Student: The target is a metal-binding protein, with this sequence: MGERTEILVCIKCKRGTDVTDDGERPGQRLFDELQARGLPEGLDLRAVECLQNCDSGCSVALRGGGDKWTYLYGNLHEASHLDTLIEGAALYHETSDGLIPWRTRPEHFKRNCIARIPPLEDNNG

The starting nanobody, numbered sequentially along its chain, is: EVQLLESGGGEVQPGGSLRLSCAASGFLFGYFSMSWYRQAPGKQREWVSVIKLSGSTEYAESVKGRFTISRDNAKNTLYLQMSSLRAEDTAVYYCVRTLSKEYYRSYPGYGYWGQGTLVTVKP

Computed backbone of the complex, before any changes:
């Protein structure tokens, strides 16, 4: 079981055309707010420049090594989903396979899953 | 592996105060909402209070103004400060790791629950 969970945040997200005059993008704000929380050793925050989902931004991927499914979620806003994302990442971290049980899965994750990618350890294929 | 251990219960006179503690281990304490529930003899469990990831708090109407929930993430400990206690506050109090979508329910289903600590307020 991998002991690290990566939270990949698209920092280029414009969430439509709502870039402010101070120039900071919504995706960068989401990243900065997550970083300010000070995630523990088991959760690693990573900036990425594009997840190819600008129209359903902001986008975040949860990844937990070769044993776990990777999940891509969209429609995340730093003003309303920070706690949801942190709780969801912690739940993901507790799984062995990346599959948060349906009954505990955040509602936002249920309705805004863009993609899931099978574990890297797809042996004997 | 999730463990929640309540302490601080006991007998108290009406109008008195108690502070409950809950020692947590086996999970990323600061990344989950934490709640107190209680169950009076012969009654259903009821939600008492929640402290969310953000630090914001909510209370059942029956305890607003009298109870204060807090947490110390460095010590993995949840607290409930109870004051102005009344006979109807007599119950077993439970520390519960709750999901943010379920903390107000009388039955959060699959939350992780402590064993409880008894609070008795003498009539």
């Amino acid at each position: 079981m991998g002991e690290r969970t990566e939270i990949l945040v698209c920092i280029k997200c414009k969430r439509g055309t709502d870039v402010t005059d101070d120039g900071e993008r919504p995706g960068q704000r989401l990243f900065d707010e997550l970083q300010a929380r000070g995630l523990p050793e088991g959760l690693d925050l990573r900036a990425v420049e594009c997840l190819q989902n600008c129209d359903s931004g902001c986008s975040v991927a949860l990844r937990g090594g070769g044993d776990k499914w990777t999940y891509l979620y969209g429609n995340l806003h730093e003003a309303s989903h920070l706690d949801t994302l942190i709780e969801g990442a912690a739940l993901y971290h507790e799984t062995s396979d990346g599959l948060i049980p349906w009954r505990t899965r955040p509602e936002h994750f249920k309705r805004n899953c863009i993609a899931r990618i099978p574990p890297l350890e797809d042996n004997n294929g | 592996e999730v463990q929640l251990l309540e302490s601080g219960g006991g007998e108290v006179q009406p109008g008195g105060s108690l502070r409950l503690s809950c020692a947590a281990s086996g999970f990323l304490f600061g990344y989950f909402s934490m709640s107190w529930y209680r169950q009076a003899p012969g009654k259903q469990r009821e939600w008492v209070s929640v402290i969310k990831l953000s630090g914001s708090t909510e209370y059942a109407e029956s305890v607003k103004g009298r109870f204060t929930i807090s947490r110390d993430n460095a010590k993995n400990t949840l607290y409930l400060q109870m004051s102005s206690l009344r006979a109807e506050d007599t119950a077993v109090y439970y520390c519960v790791r709750t999901l943010s979508k379920e903390y107000y329910r009388s039955y959060p289903g699959y939350g992780y629950w402590g064993q409880g600590t008894l609070v008795t307020v003498k009539p």

Tutor: All the structures and all the shifts in binding here come from prediction, not from measurement.

Student: The first round changes the binder's Y to E at position 107, in CDR3. What happens?

Tutor: Y107 has no lasting contact with the target. The change is strongly favored by the calculation, and this variant becomes the parent, the design that further changes build on. The glutamate finds no lasting partner either, but binder E102 now rests against target E107, while binder R105 comes near the like-charged target K110. The benefit may be indirect, through the loop's shape, though the contacts don't settle that.

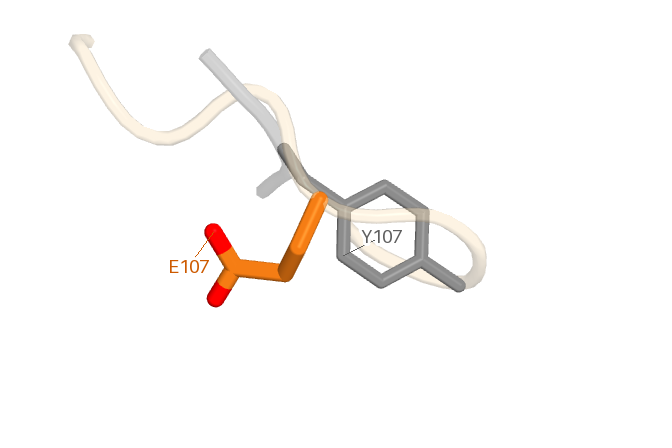
Y to E at position 107, with the old binder overlaid on the new pose, the old side chain gray and the new orange; target residues, blue in close-ups, are too distant to appear. In every panel, a dashed line is a polar contact in that particular model; a bond that most other predictions lack is treated as absent in the text.

Student: What about L to E at position 99?

Tutor: L99, in CDR3, lies against target E87 and P106. The calculation strongly disfavors the change and cannot place the binder reliably. Probably it is costly to lose a hydrophobic contact while putting a negative charge beside target E87.

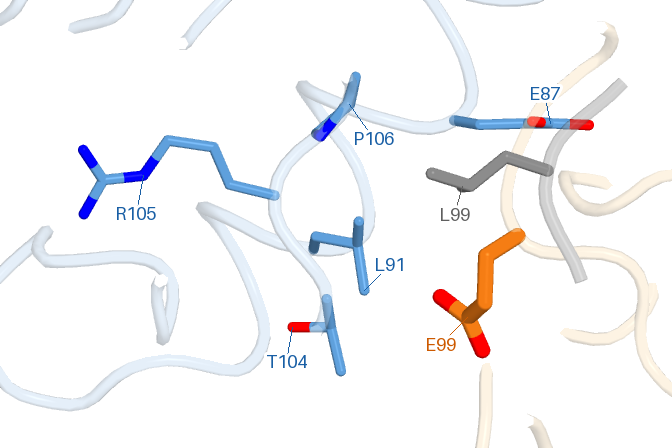
L to E at position 99, with target E87, L91 and P106.

Student: And Y to R at position 31, in CDR1?

Tutor: The tyrosine sits against target L39, P40 and I86. Arginine is heavily disfavored, so the parent stays. No dependable pose emerges, but a nonpolar patch like this would be expected to suit an aromatic ring better than a flexible, charged side chain.

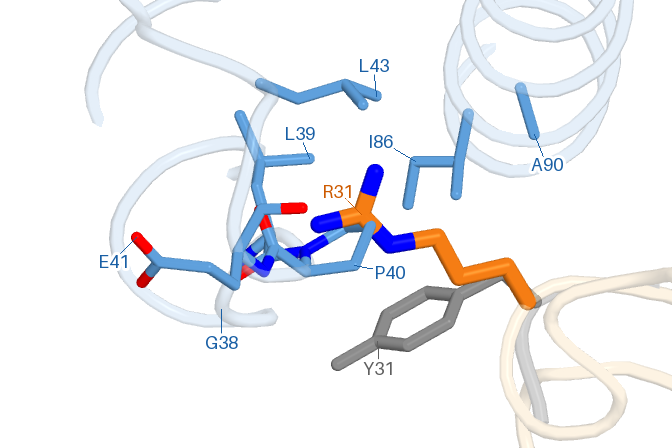
Y to R at position 31, overlaid on the parent's pose near target L39, P40 and I86.

Student: Back in CDR3, how does Y to N at position 112 fare?

Tutor: Y112 leans on target T104. The calculation favors asparagine, and it is carried forward. N112 makes no persistent contact with the target, so the contacts don't explain the gain. They suggest only that the ring's contact is dispensable.

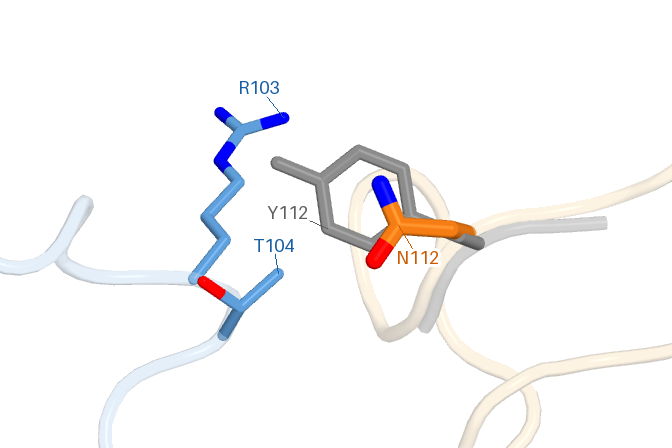
Y to N at position 112, with target R103 and T104.

Student: Next is L to I at position 53, in CDR2.

Tutor: L53 rests on D83, I86 and E87 of a target helix. Isoleucine is strongly disfavored by the calculation. It touches the same three residues, but other contacts rearrange. Binder S33 loses a hydrogen bond to target E87, and binder L99 trades target E87 and P106 for T104. Binder Y31 and K101 gain hydrogen bonds to the target backbone at G38 and R103, respectively. Isoleucine branches closer to the backbone than leucine, which may disturb the fit around target E87.

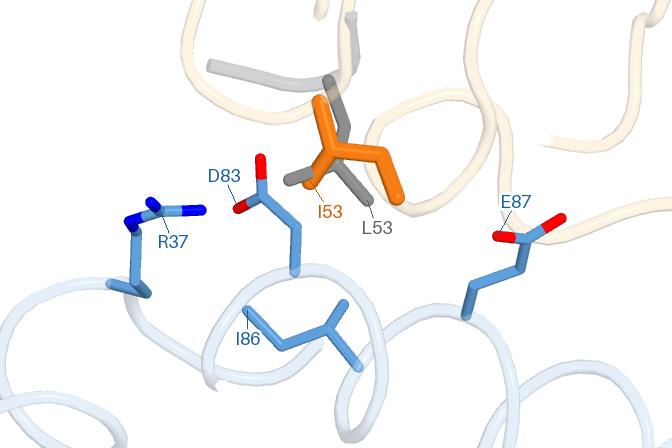
L to I at position 53, with target R37, D83, I86 and E87.

Student: What does G to Q at position 109 do?

Tutor: This CDR3 glycine just grazes target R103 and T104. The change is disfavored by a wide margin. The pose shifts and the glutamine holds no regular contact, although binder R105 does move away from target K110. Glycine allows backbone angles that other residues resist, and the loop may need them.

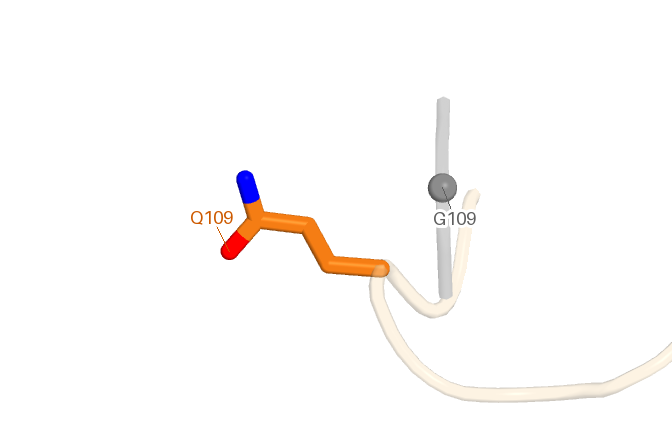
G to Q at position 109, with the old binder overlaid on the new pose and no target residue near enough to draw.

Student: And its neighbor, P to D at position 108?

Tutor: P108 only brushes target R103. The calculation strongly disfavors aspartate. It also brushes that arginine without forming a salt bridge. Binder E102 loses its contact with target P106 and its hydrogen bond to the backbone of target E107, while binder R105 again leaves target K110. Proline's rigidity plausibly helps hold the loop in place.

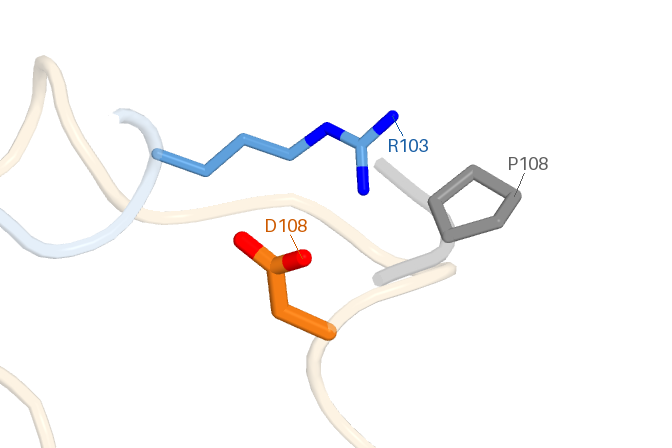
P to D at position 108 near target R103, with the old binder overlaid on the new pose.

Student: This round pairs L to Y at position 99 with Y to E at position 110. What is the result?

Tutor: Binder L99 contacts target E87 and P106, and binder Y110 lightly touches target R103. The pair is heavily disfavored and yields no trustworthy pose. Tyrosine may be too bulky for the leucine's place, but the effects of the two changes can't be separated.

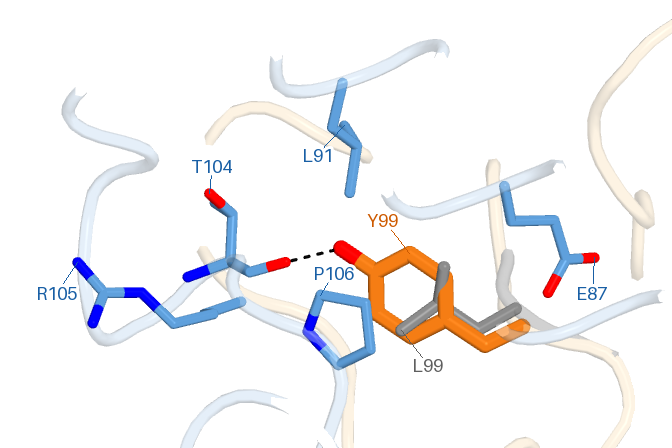
L to Y at position 99, with target E87, L91 and P106.

Student: How about L to M at position 28 together with Y to W at position 31?

Tutor: In CDR1, L28 touches target P40, and Y31 covers target L39, P40 and I86. This combination is favored by the calculation, and both changes enter the parent. Those contacts remain, while M28 adds target A90 and W31 adds target G38. A longer chain and a broader ring probably cover this nonpolar patch more fully, though neither can take the credit alone.

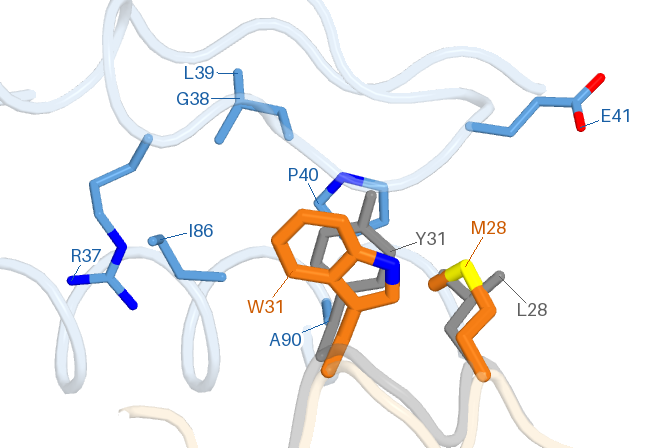
L to M at position 28 and Y to W at position 31, with target G38, L39, P40, I86 and A90.

Student: What follows from E to N at position 102?

Tutor: Binder E102 lies against target P106 and E107 and hydrogen-bonds to the latter's backbone. The calculation disfavors this change sharply. Asparagine keeps only a faint touch on target E107. It is one carbon shorter and may not reach far enough, although losing the charge could also matter.

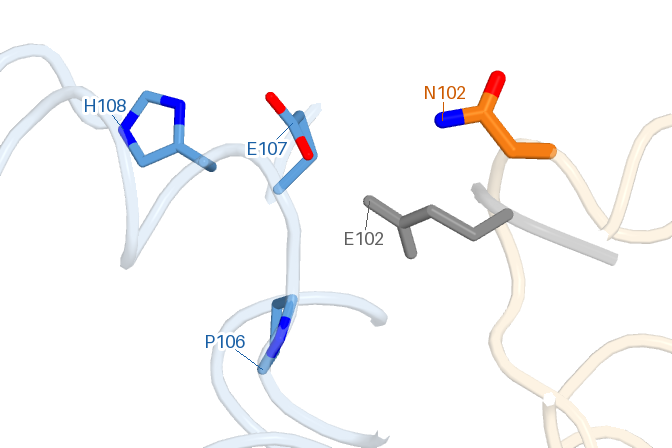
E to N at position 102, with target P106, E107 and H108.

Student: And L to R at position 53?

Tutor: The leucine still sits on target D83, I86 and E87. Arginine is strongly disfavored, with no reliable pose to inspect. Two acidic neighbors might seem to invite a positive charge. Taken with the isoleucine result, however, this suggests that the site needs leucine's particular nonpolar shape.

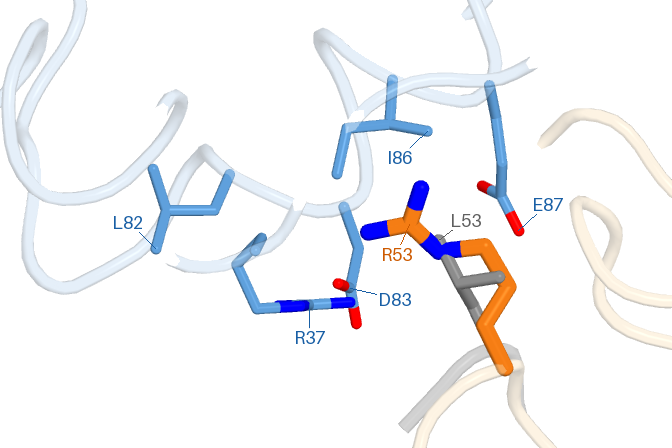
L to R at position 53, overlaid on the parent's pose near target R37, D83, I86 and E87.

Student: What about S to N at position 100, in CDR3?

Tutor: S100 hydrogen-bonds to target E87 through both its backbone and its side chain. The change is disfavored by the calculation. N100 instead bonds to the backbone of target R103 and rests on target T104. Binder L99 moves from target E87 and P106 to L91 and T104, binder K101 loses its bond to the backbone of target S80, and binder Y110 settles against target R103. The new contacts apparently fail to replace what the small serine provides.

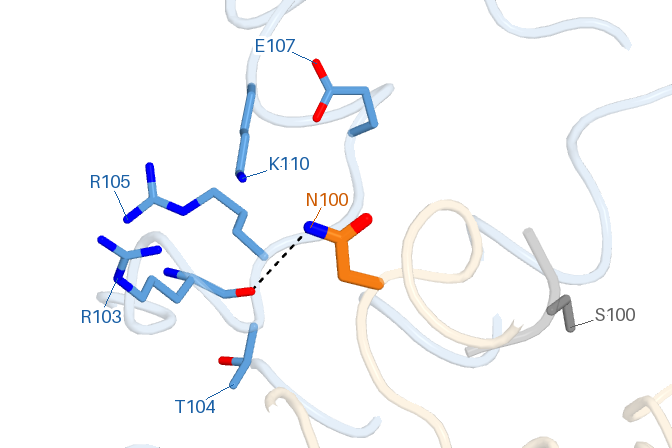
S to N at position 100 near target R103, T104 and R105, with the old binder overlaid on the new pose.

Student: How does G to M at position 109 come out?

Tutor: The glycine has only its glancing contact with target R103 and T104. The calculation heavily disfavors methionine, which finds no stable partner. Binder Y110 gains contact with target R103, but binder E102 no longer rests against target E107. With both a polar and a nonpolar replacement faring poorly, the loop probably needs glycine itself.

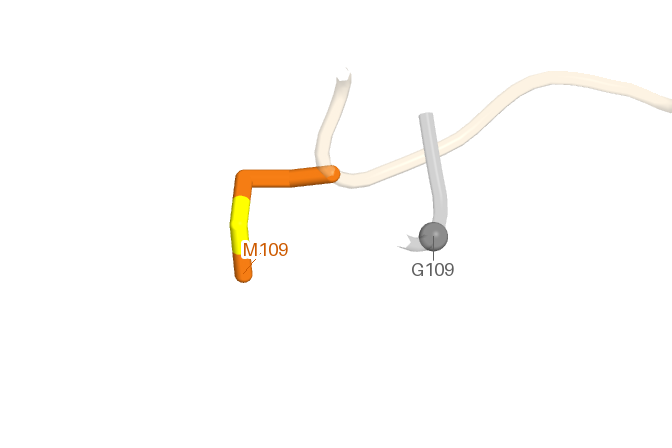
G to M at position 109, with the old binder overlaid on the new pose and no target residue within drawing range.

Student: And Y to A at position 110?

Tutor: Y110 makes marginal contact with target R103. The change is neither favored nor disfavored to any clear degree, and the parent keeps its tyrosine. Alanine grazes the same residue, so the ring seems to contribute little.

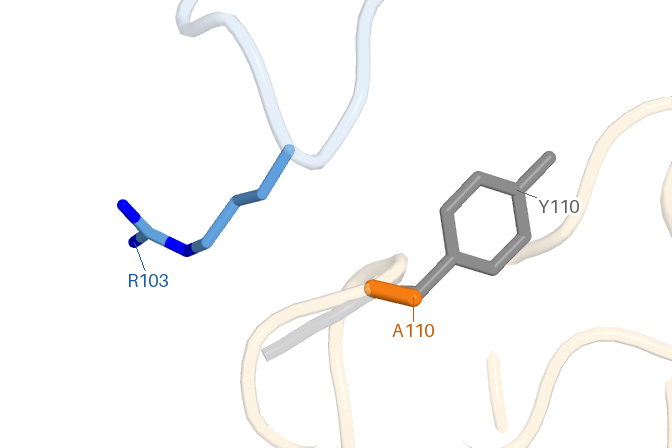
Y to A at position 110, with target R103.

Student: What happens with M to F at position 28 plus Y to F at position 110?

Tutor: Binder M28 contacts target P40 and A90, while binder Y110 skims target R103. The calculation disfavors the pair. F28 keeps target P40 but exchanges A90 for L43 and H93, and F110 behaves much like the tyrosine. Since position 110 tolerates alanine, the rigid ring at 28 is the likelier cause, though this round doesn't isolate it.

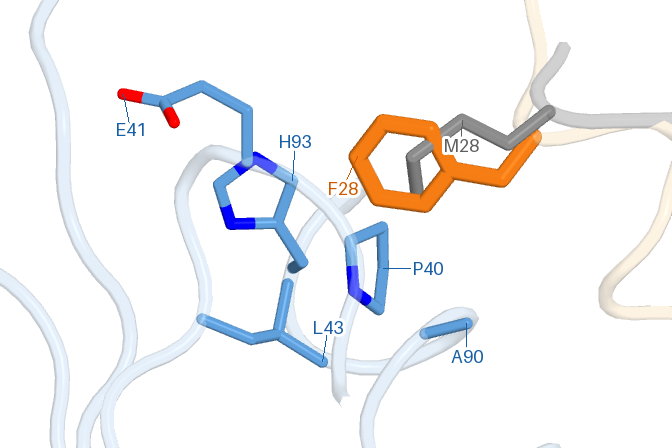
M to F at position 28, with target P40, L43, A90 and H93.

Student: And S to Y at position 33 with R to M at position 97?

Tutor: S33, in CDR1, hydrogen-bonds to target E87 through backbone and side chain, and R97, in CDR3, forms a salt bridge with target E94. Together the changes are strongly disfavored. Y33 rests on target D83 and hydrogen-bonds to it, while M97 hardly reaches target T104. Binder M28 gains target H93 and binder S100 bonds to target T84, but binder E102 stops resting on target E107. Losing two polar anchors probably outweighs the gains, in unknown shares.

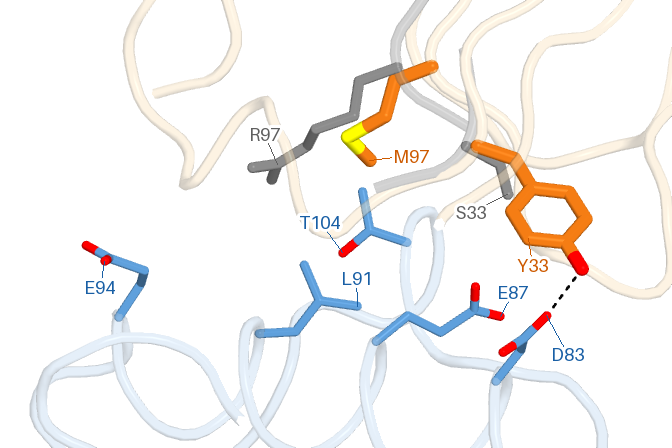
S to Y at position 33 and R to M at position 97, with target D83, E87, E94 and T104.

Student: Which design ranks highest overall?

Tutor: The one with L to M at position 28, Y to W at position 31, Y to E at position 107 and Y to N at position 112. The calculation strongly favors it over the start, and its interface is predicted with confidence. Its sequence is: EVQLLESGGGEVQPGGSLRLSCAASGFMFGWFSMSWYRQAPGKQREWVSVIKLSGSTEYAESVKGRFTISRDNAKNTLYLQMSSLRAEDTAVYYCVRTLSKEYYRSEPGYGNWGQGTLVTVKP

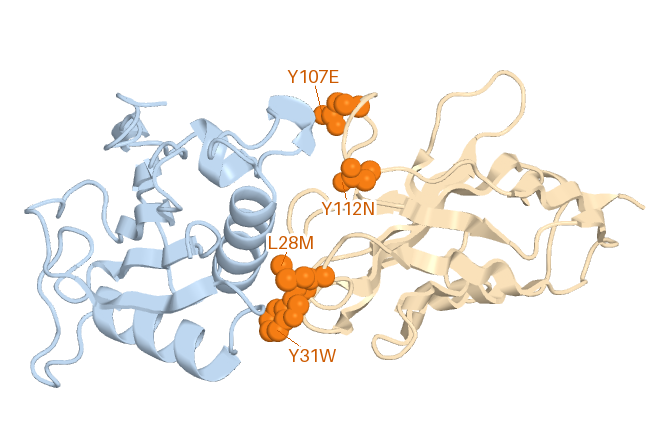
The whole final complex, with the target pale blue, the binder pale orange and the side chains that differ from the start as orange spheres.

Student: So what does this target want from a binder?

Tutor: The predictions favor nonpolar cover over target L39, P40, I86, A90 and L91, supplied by a flexible methionine at binder position 28 and aromatic rings at 31 and 32. Target E87 appears central: small serines at binder positions 33 and 100 hydrogen-bond to it, and leucines at 53 and 99 lie against it. Around that core, binder R97 pairs with target E94, while binder K101 and E102 reach the target backbone at S80 and E107.

The predictions also favor keeping binder P108 and G109, probably for loop shape, and prefer glutamate at 107 and asparagine at 112 to tyrosine. Binder position 110 can do without its ring. They argue against arginine at binder position 31 or 53, isoleucine at 53, glutamate at 99, asparagine at 100 or 102, and giving up the bonds to target E87 and E94 for contacts elsewhere.